Side-chain substitutions in a minibinder against an FMN-binding domain protein

A lone tyrosine, set on a β-strand, marked the site studied on an FMN-binding domain-containing protein from Candidatus Kryptonia. The binder was a helical protein of 77 residues. All structures and effects on binding came from computation, and none was measured.

Target sequence: MINLLLLILFLLIQGKKPEQVLSEIYPNAKIEIKNIVISDSQAEKVKELSGVKVETKLITFYIVKVNSKVKAYAYVDIHVVRTHPEVVLYVLNERGEIELIQILSFKEPPEYKADENWLNYLKGKTLGKDLLKLRKDVPNMTGATLTARAITDNARKVIALWKIIFEEGK

Starting binder sequence: SAFKAQLDALISVAKEVPGKDSDLTKAIREEIREIERRGGDPEASAQDLAQIAQFVVNIAKESGNDEALERFIRALQ

Predicted complex (target, then binder):
């Protein structure tokens, strides 16, 4: 059984913090944390756009700024794969396209972990005519279908959240 | 129970970090009440609470209240 204490300690104490990872990817960047409470209407629209239910209306994005310009938006997702949590960083460029997906922590056996080549297949994708659906737009990973489904679903969710919060708010 | 203790710890941090009556604190309490109302599977509730915990931690980082975060971390250990 996964408990909240282990997940919180994960975020606070173990592994690399999201800010550290983002600073390695974007040297000399300022990382801003934006905490957003979305409405029920916005949550429903995210589900319409992504096909994925929003678990909570409390949303945090990391905004990456270089020379006062927004270069990226990042989101940290925490989900249970089988019985243990996975922590995944989703990085979108300024146009809402996937720049990077990085696993920050993975507690299941290694054979269930997404490999870098599969994750790179998602790079450049966004929500348009392509829906980022497993087996339609993204090939499945042999032996890691649960992980592939979770990452693909959450990538769609993250892009939809970005659209509602930042694209509409321009 | 361990779930209730974790929930109480999260509520305690949520009150301390953004201030007792901030709009963010009210939003956090409402989300927690929604989880309690669903009365669902403890594992599903733990995942939802982990997302709320991430939100609370990020508010603390944004406010620069490192002492409250350190006390919370020690309390969870």
């Amino acid at each position: 059984m996964i408990n909240l204490l282990l997940l919180i300690l994960f975020l606070l104490i173990q592994g690399k913090k999201p800010e550290q990872v983002l600073s390695e990817i974007y040297p000399n960047a300022k990382i801003e944390i934006k905490n957003i409470v979305i409405s029920d209407s916005q949550a429903e629209k995210v589900k319409e756009l992504s096909g994925v239910k929003v678990e909570t209306k409390l949303i945090t994005f990391y905004i990456v700024k270089v020379n006062s310009k927004v270069k990226a938006y990042a989101y940290v997702d925490i989900h249970v794969v089988r019985t243990h949590p996975e922590v995944v960083l989703y990085v979108l460029n300024e146009r809402g396209e996937i720049e990077l997906i990085q696993i920050l922590s993975f507690k299941e056996p290694p054979e269930y972990k997404a490999d870098e080549n599969w994750l790179n297949y998602l790079k450049g994708k966004t929500l348009g005519k392509d829906l980022l659906k497993l087996r339609k737009d993204v090939p499945n990973m042999t032996g890691a279908t649960l992980t592939a489904r979770a990452i693909t679903d959450n990538a769609r969710k993250v892009i939809a959240l970005w659209k509602i919060i930042f694209e509409e708010g321009k | 129970s361990a779930f209730k203790a974790q929930l109480d710890a999260l509520i305690s941090v949520a009150k301390e970090v953004p201030g007792k009556d901030s709009d963010l604190t009210k939003a956090i309490r409402e989300e927690i009440r929604e989880i309690e109302r669903r009365g669902g599977d403890p594992e599903a509730s733990a995942q939802d609470l982990a997302q709320i915990a991430q939100f609370v931690v990020n508010i603390a980082k944004e406010s620069g209240n490192d002492e409250a975060l350190e006390r919370f971390i020690r309390a969870l250990q």

Each mutant was built from and compared with the reference, the best binder up to that point. All substitutions were in the binder.

The first mutant combined Q to W at position 54 with F to R at position 55. Q54 had hydrogen-bonded to the backbone of target V76, and F55 had rested on target N35, I36, L58 and I59. Predicted binding was severely impaired. No reliable complex emerged; a charge on this largely nonpolar patch was one possible cause, though the substitutions were not separated.

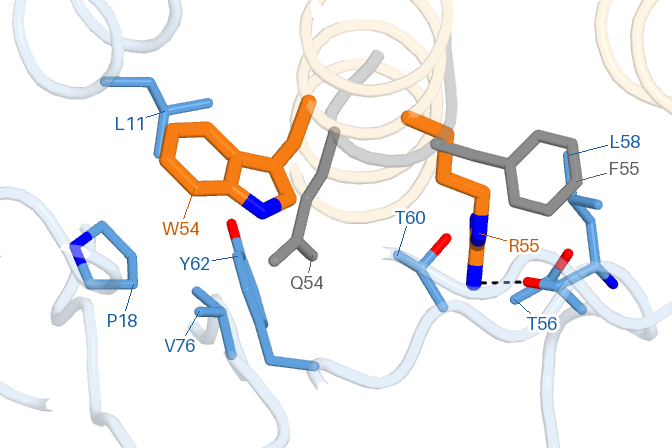
Q54W and F55R near target L58, T60, Y62 and V76, with old side chains gray, new ones orange and target residues blue. The close-ups each come from a single predicted structure, whose polar contacts are dashed; the discussion ignores those that don't recur across predictions.

Next came I to V at position 28, which had contacted target L58, and Q to A at position 77, which had no stable contact. Complex formation appeared essentially unaffected in the model, and the reference stood. V28 only grazed target L58 while A77 met target F10, changes that may have offset each other.

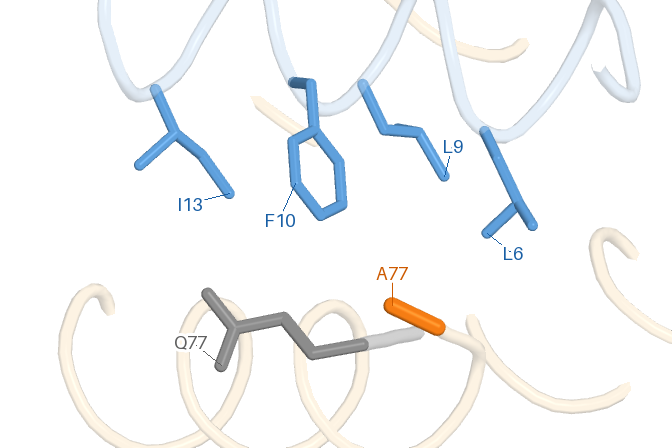
Q77A with target L6, L9, F10 and I13.

E to D at position 43, which had brushed target M1, accompanied F to H at position 55, on the patch around target L58. This mutant was predicted to engage the target far less strongly, and it found no dependable binding position. The more polar histidine ring was the likelier cause, given how little E43 had touched.

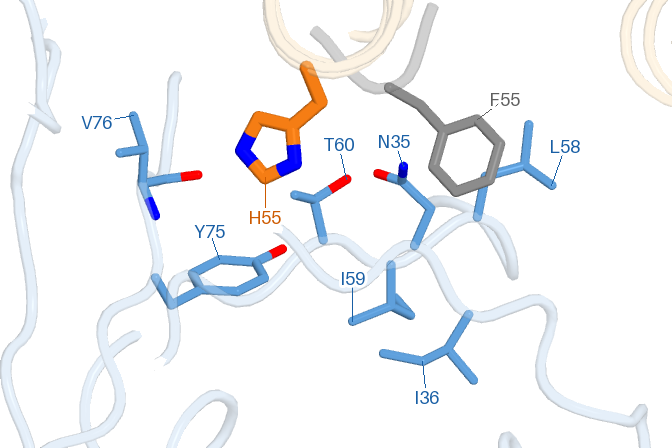
F55H overlaid on the reference pose, with target N35, I36, L58 and I59.

Q to F at position 54, beside target V76, was paired with I to V at position 59, against target N35. Predicted affinity rose, and this mutant became the reference. V59 kept its contact, while F54 nestled against target Y62, V76 and I78. Nonpolar burial plausibly outweighed the lost glutamine hydrogen bond, although neither substitution was tested alone.

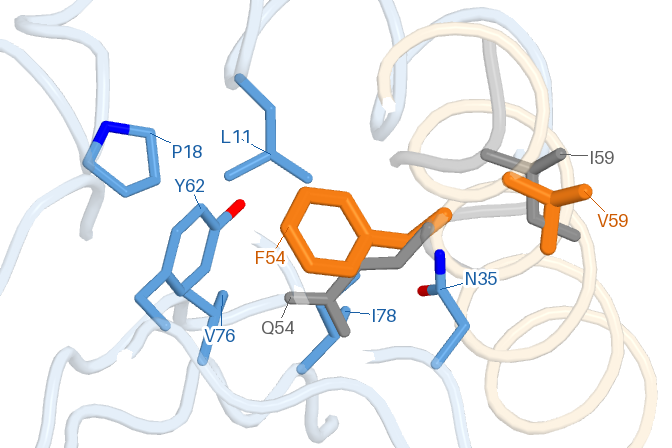
Q54F and I59V with target N35, Y62, V76 and I78.

Another mutant carried E to V at position 43 and Q to L at position 47. E43 had skimmed target N3, whereas Q47 had contacted target H79 and hydrogen-bonded to the backbone of target V80. The modelled complex was likely tighter, and both substitutions were kept. V43 scarcely reached target V80, but L47 and binder Q51 now lay against target I78, suggesting better coverage of that hydrophobic residue.

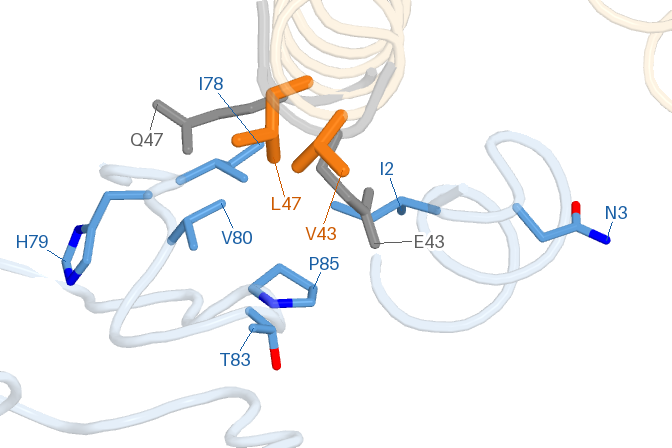
Q47L and E43V with target N3, I78, H79 and V80.

L to A at position 24, marginally touching target V37, was combined with N to S at position 58. Binder N58 had contacted target T60 and hydrogen-bonded to target Y62 and, through its backbone, to target N35. Predicted binding was impaired. S58 preserved the N35 and T60 contacts but lost the bond to the tyrosine, perhaps because serine was too short.

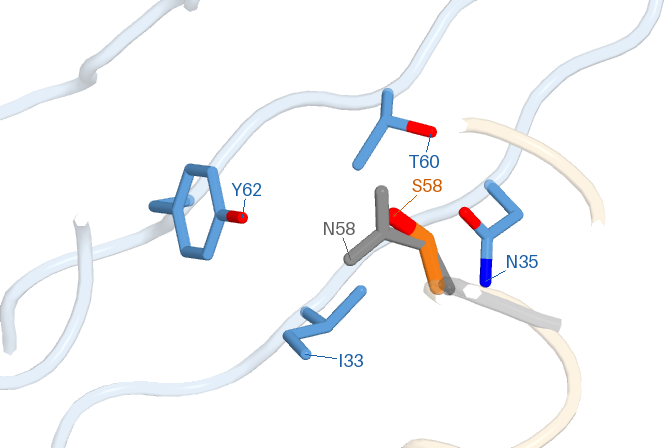
N58S with target I33, N35, T60 and Y62.

L to Y at position 49, against target L4, came with F to W at position 55, against target N35, L58 and I59. The pair seemed to disfavor complex formation in the model. Y49 only brushed target M1 and L5, and W55 retained just target L58, so the larger rings apparently fitted less well.

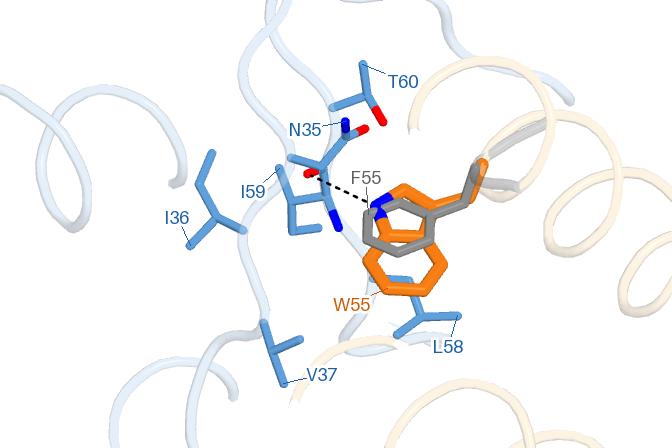
F55W with target N35, I36, L58 and I59.

V to R at position 43 and D to L at position 48 replaced residues that had grazed target V80 and E55, respectively. The mutant was predicted to engage the target more strongly and became the reference. R43 made no lasting contact, while L48 settled on target T56. Adding this packing and removing an acid near target E55 may both have helped.

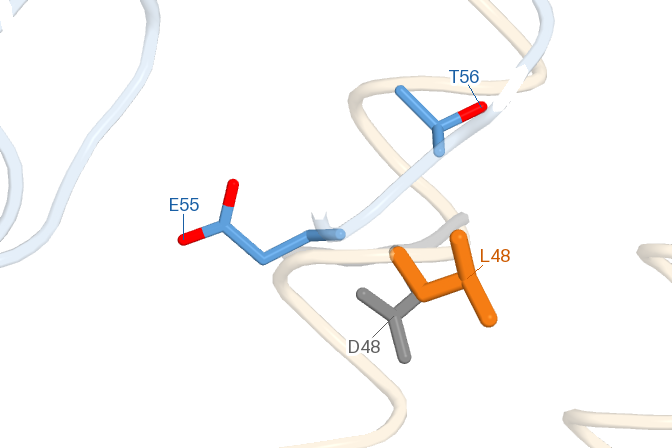
D48L with target E55 and T56.

E to W at position 31 was tested alone. E31 had hydrogen-bonded to target T56 and the backbone of target K57, and had leaned on target T56 and L58. Predicted affinity fell sharply. W31 lay against target E55, T56 and L58 but formed neither hydrogen bond, suggesting that bulk could not replace the polar contacts.

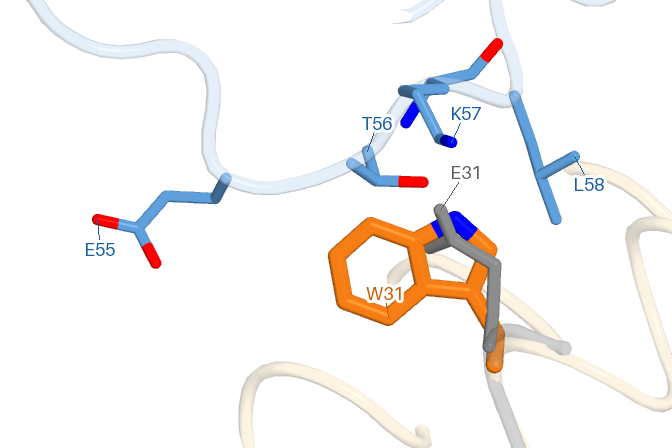
E31W with target E55, T56, K57 and L58.

E to R at position 30, just within reach of target K57, was paired with I to A at position 52, which had rested on target L58. The modelled complex was likely looser. R30 put a positive charge near the lysine, A52 hardly reached the leucine, and binder E31 lost both hydrogen bonds. Repulsion and reduced packing could each have contributed.

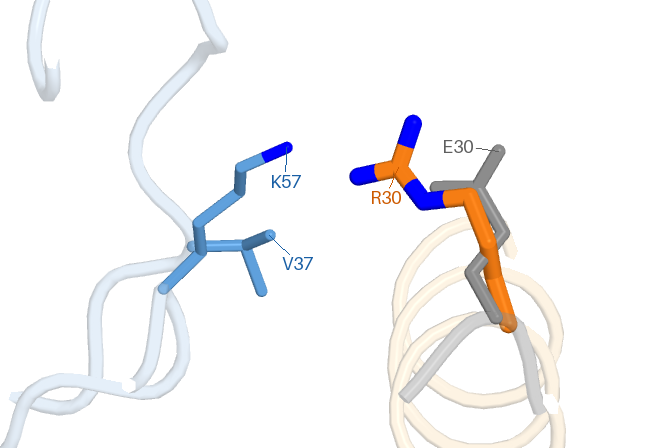
E30R with target V37 and K57.

F to K at position 55 replaced, on its own, the ring contacting target N35, L58 and I59. The predicted result was severe impairment. K55 still touched target L58 and hydrogen-bonded to its backbone and to target T56, but gave up target N35 and I59. Binder E31 also lost its bond to target T56. As with the other replacements here, phenylalanine's combination of shape and hydrophobicity seemed hard to match.

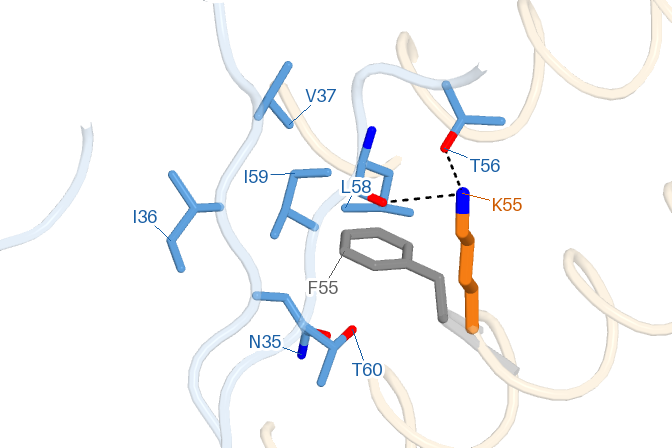
F55K with target N35, T56, L58 and I59.

A to Q at position 46 altered a residue that had lightly touched target M1 and L4. It seemed to favor complex formation in the model and was carried forward. Q46 touched the same residues just as lightly, while binder K61 gained packing with target L12 and binder L49 lost target L5. These contacts did not clearly explain the result.

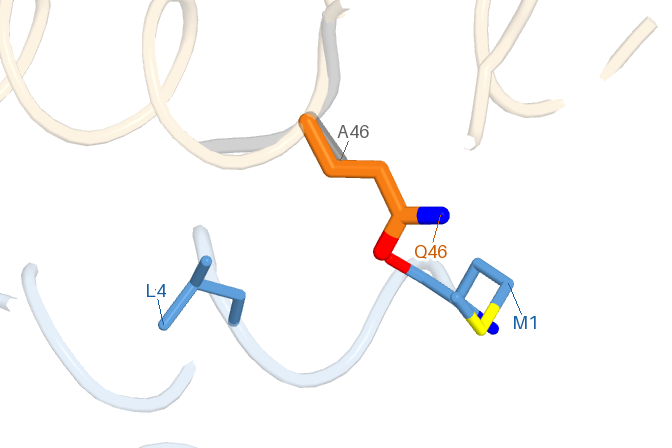
A46Q with target M1 and L4.

L to A at position 10, which had no regular target contact, accompanied L to V at position 24, at the fringe of target V37. This mutant was predicted to engage the target less strongly. Neither new residue held a contact, and binder K61 and F72 lost their interactions with target L12 and L9, respectively. The effect may have been indirect, through the binder's own helix packing.

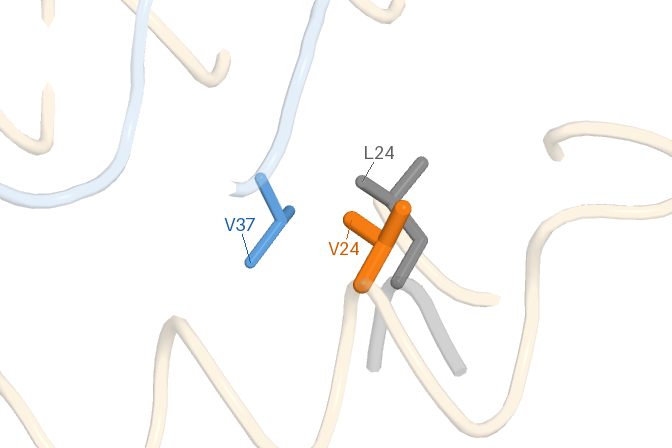
L24V with target V37.

K to Y at position 61 replaced a lysine that had formed a salt bridge with target E19, contacted target L12 and I33, and hydrogen-bonded to the L12 backbone. Predicted affinity was about unchanged, and the reference stood. Y61 kept only the L12 interactions, suggesting that the salt bridge contributed little.

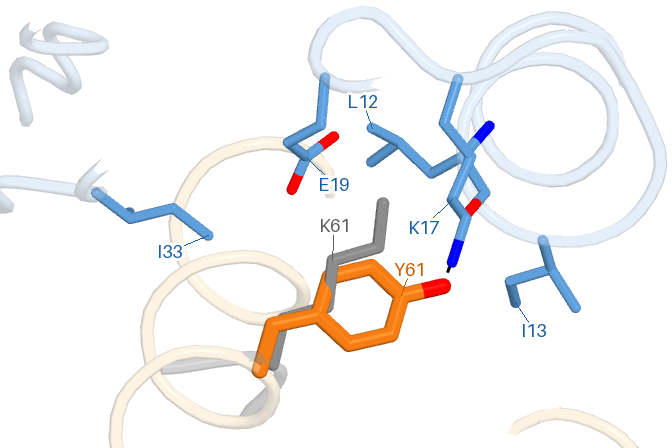
K61Y with target L12, E19 and I33.

E to T at position 31, the hydrogen-bonding partner of target T56 and K57, was combined with E to N at position 62, which had skimmed target I33 and N35. The modelled complex was likely much looser. N62 gained packing and a hydrogen bond to the backbone of target I33, but T31 retained only target L58. As with tryptophan, loss of the glutamate's hydrogen bonds was a plausible cause.

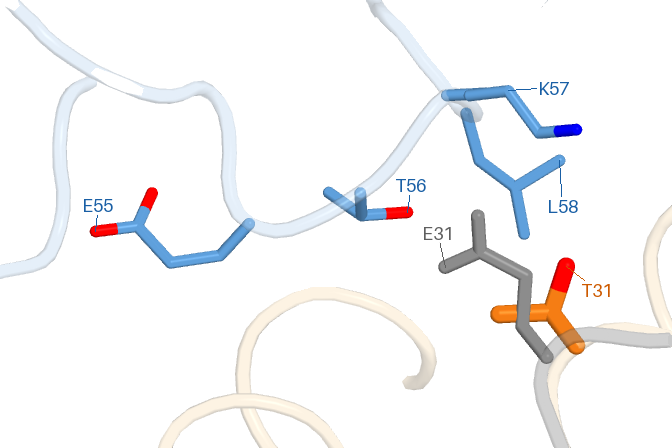
E31T with target E55, T56, K57 and L58.

F to Y at position 54, among target I8, L12, Y62, V76 and I78, came with L to I at position 76, against target L5 and L6. There was no net effect on predicted binding, and neither was adopted. Y54 kept similar packing and hydrogen-bonded to target Y62, while binder I76 contacted target L5 and L9. Both sites apparently tolerated a close analogue.

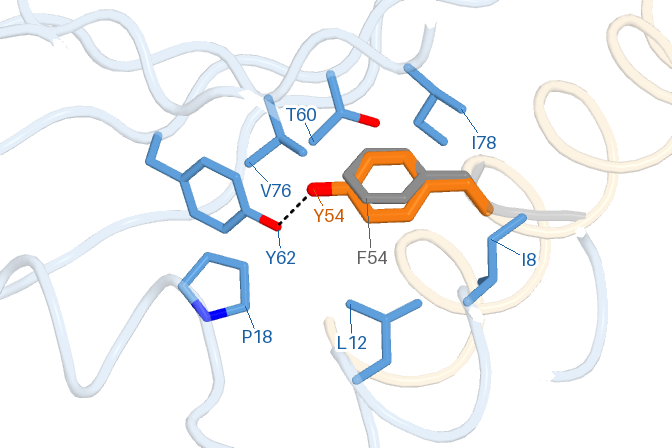
F54Y with target I8, L12, Y62, V76 and I78.

L to M at position 7, which had no persistent target contact, was paired with A to G at position 27, which had rested on target V37. Together they seemed to disfavor complex formation in the model. M7 gained no contact, and G27 only grazed target V37 and L58. Glycine may have cost both packing and helix stability.

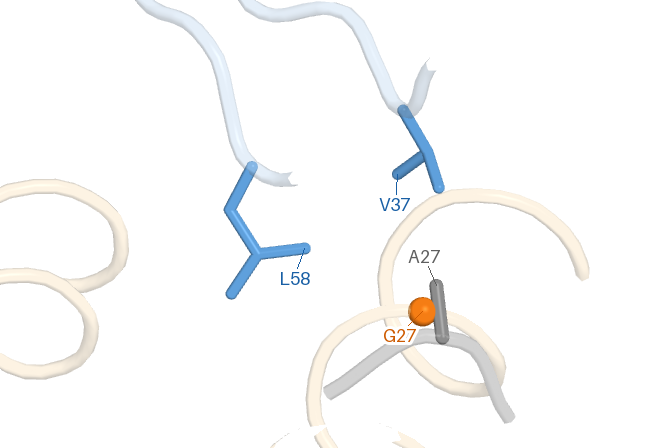
A27G with target V37 and L58.

The best design was the mutant that introduced Q46, with a confidently modelled interface and far better predicted binding than the start. It carried E to R at position 43, A to Q at position 46, Q to L at position 47, D to L at position 48, Q to F at position 54 and I to V at position 59.

Final binder sequence: SAFKAQLDALISVAKEVPGKDSDLTKAIREEIREIERRGGDPRASQLLLAQIAFFVVNVAKESGNDEALERFIRALQ

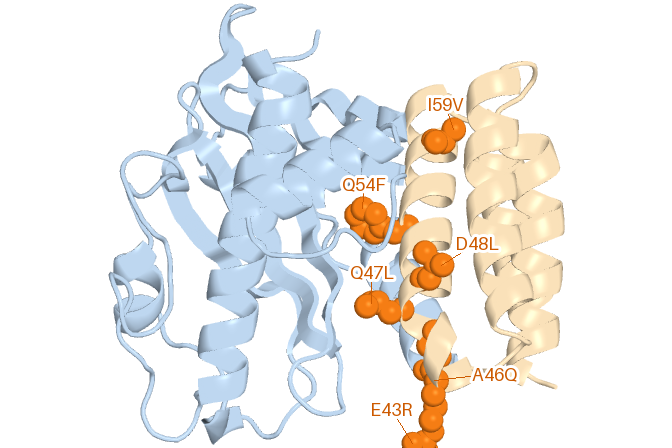
The whole final complex, with the target pale blue, the binder pale orange and side chains differing from the start as orange spheres.

Overall, the predictions favored a hydrophobic third helix supported by specific hydrogen bonds. Binder F55 on target N35, L58 and I59, and binder E31 bonding to target T56 and the K57 backbone, had the clearest support, since single substitutions at either were very costly. Target Y62, V76 and I78 suited phenylalanine or tyrosine at binder position 54. Evidence from paired substitutions also favored leucines at binder positions 47 and 48 against target I78 and T56, asparagine at 58 to reach target Y62, isoleucine at 52 on target L58, and alanine at 27 on target V37. Binder position 61 accepted lysine or tyrosine, and glutamine was preferred to alanine at 46 for unclear reasons.

The predictions argued against charged, polar or larger side chains at binder position 55, and against giving up the glutamate at 31. More tentatively, they disfavored positive charge near target K57, acid near target E55, and shortening the binder's leucines at 10 and 24, even though these hardly reached the target.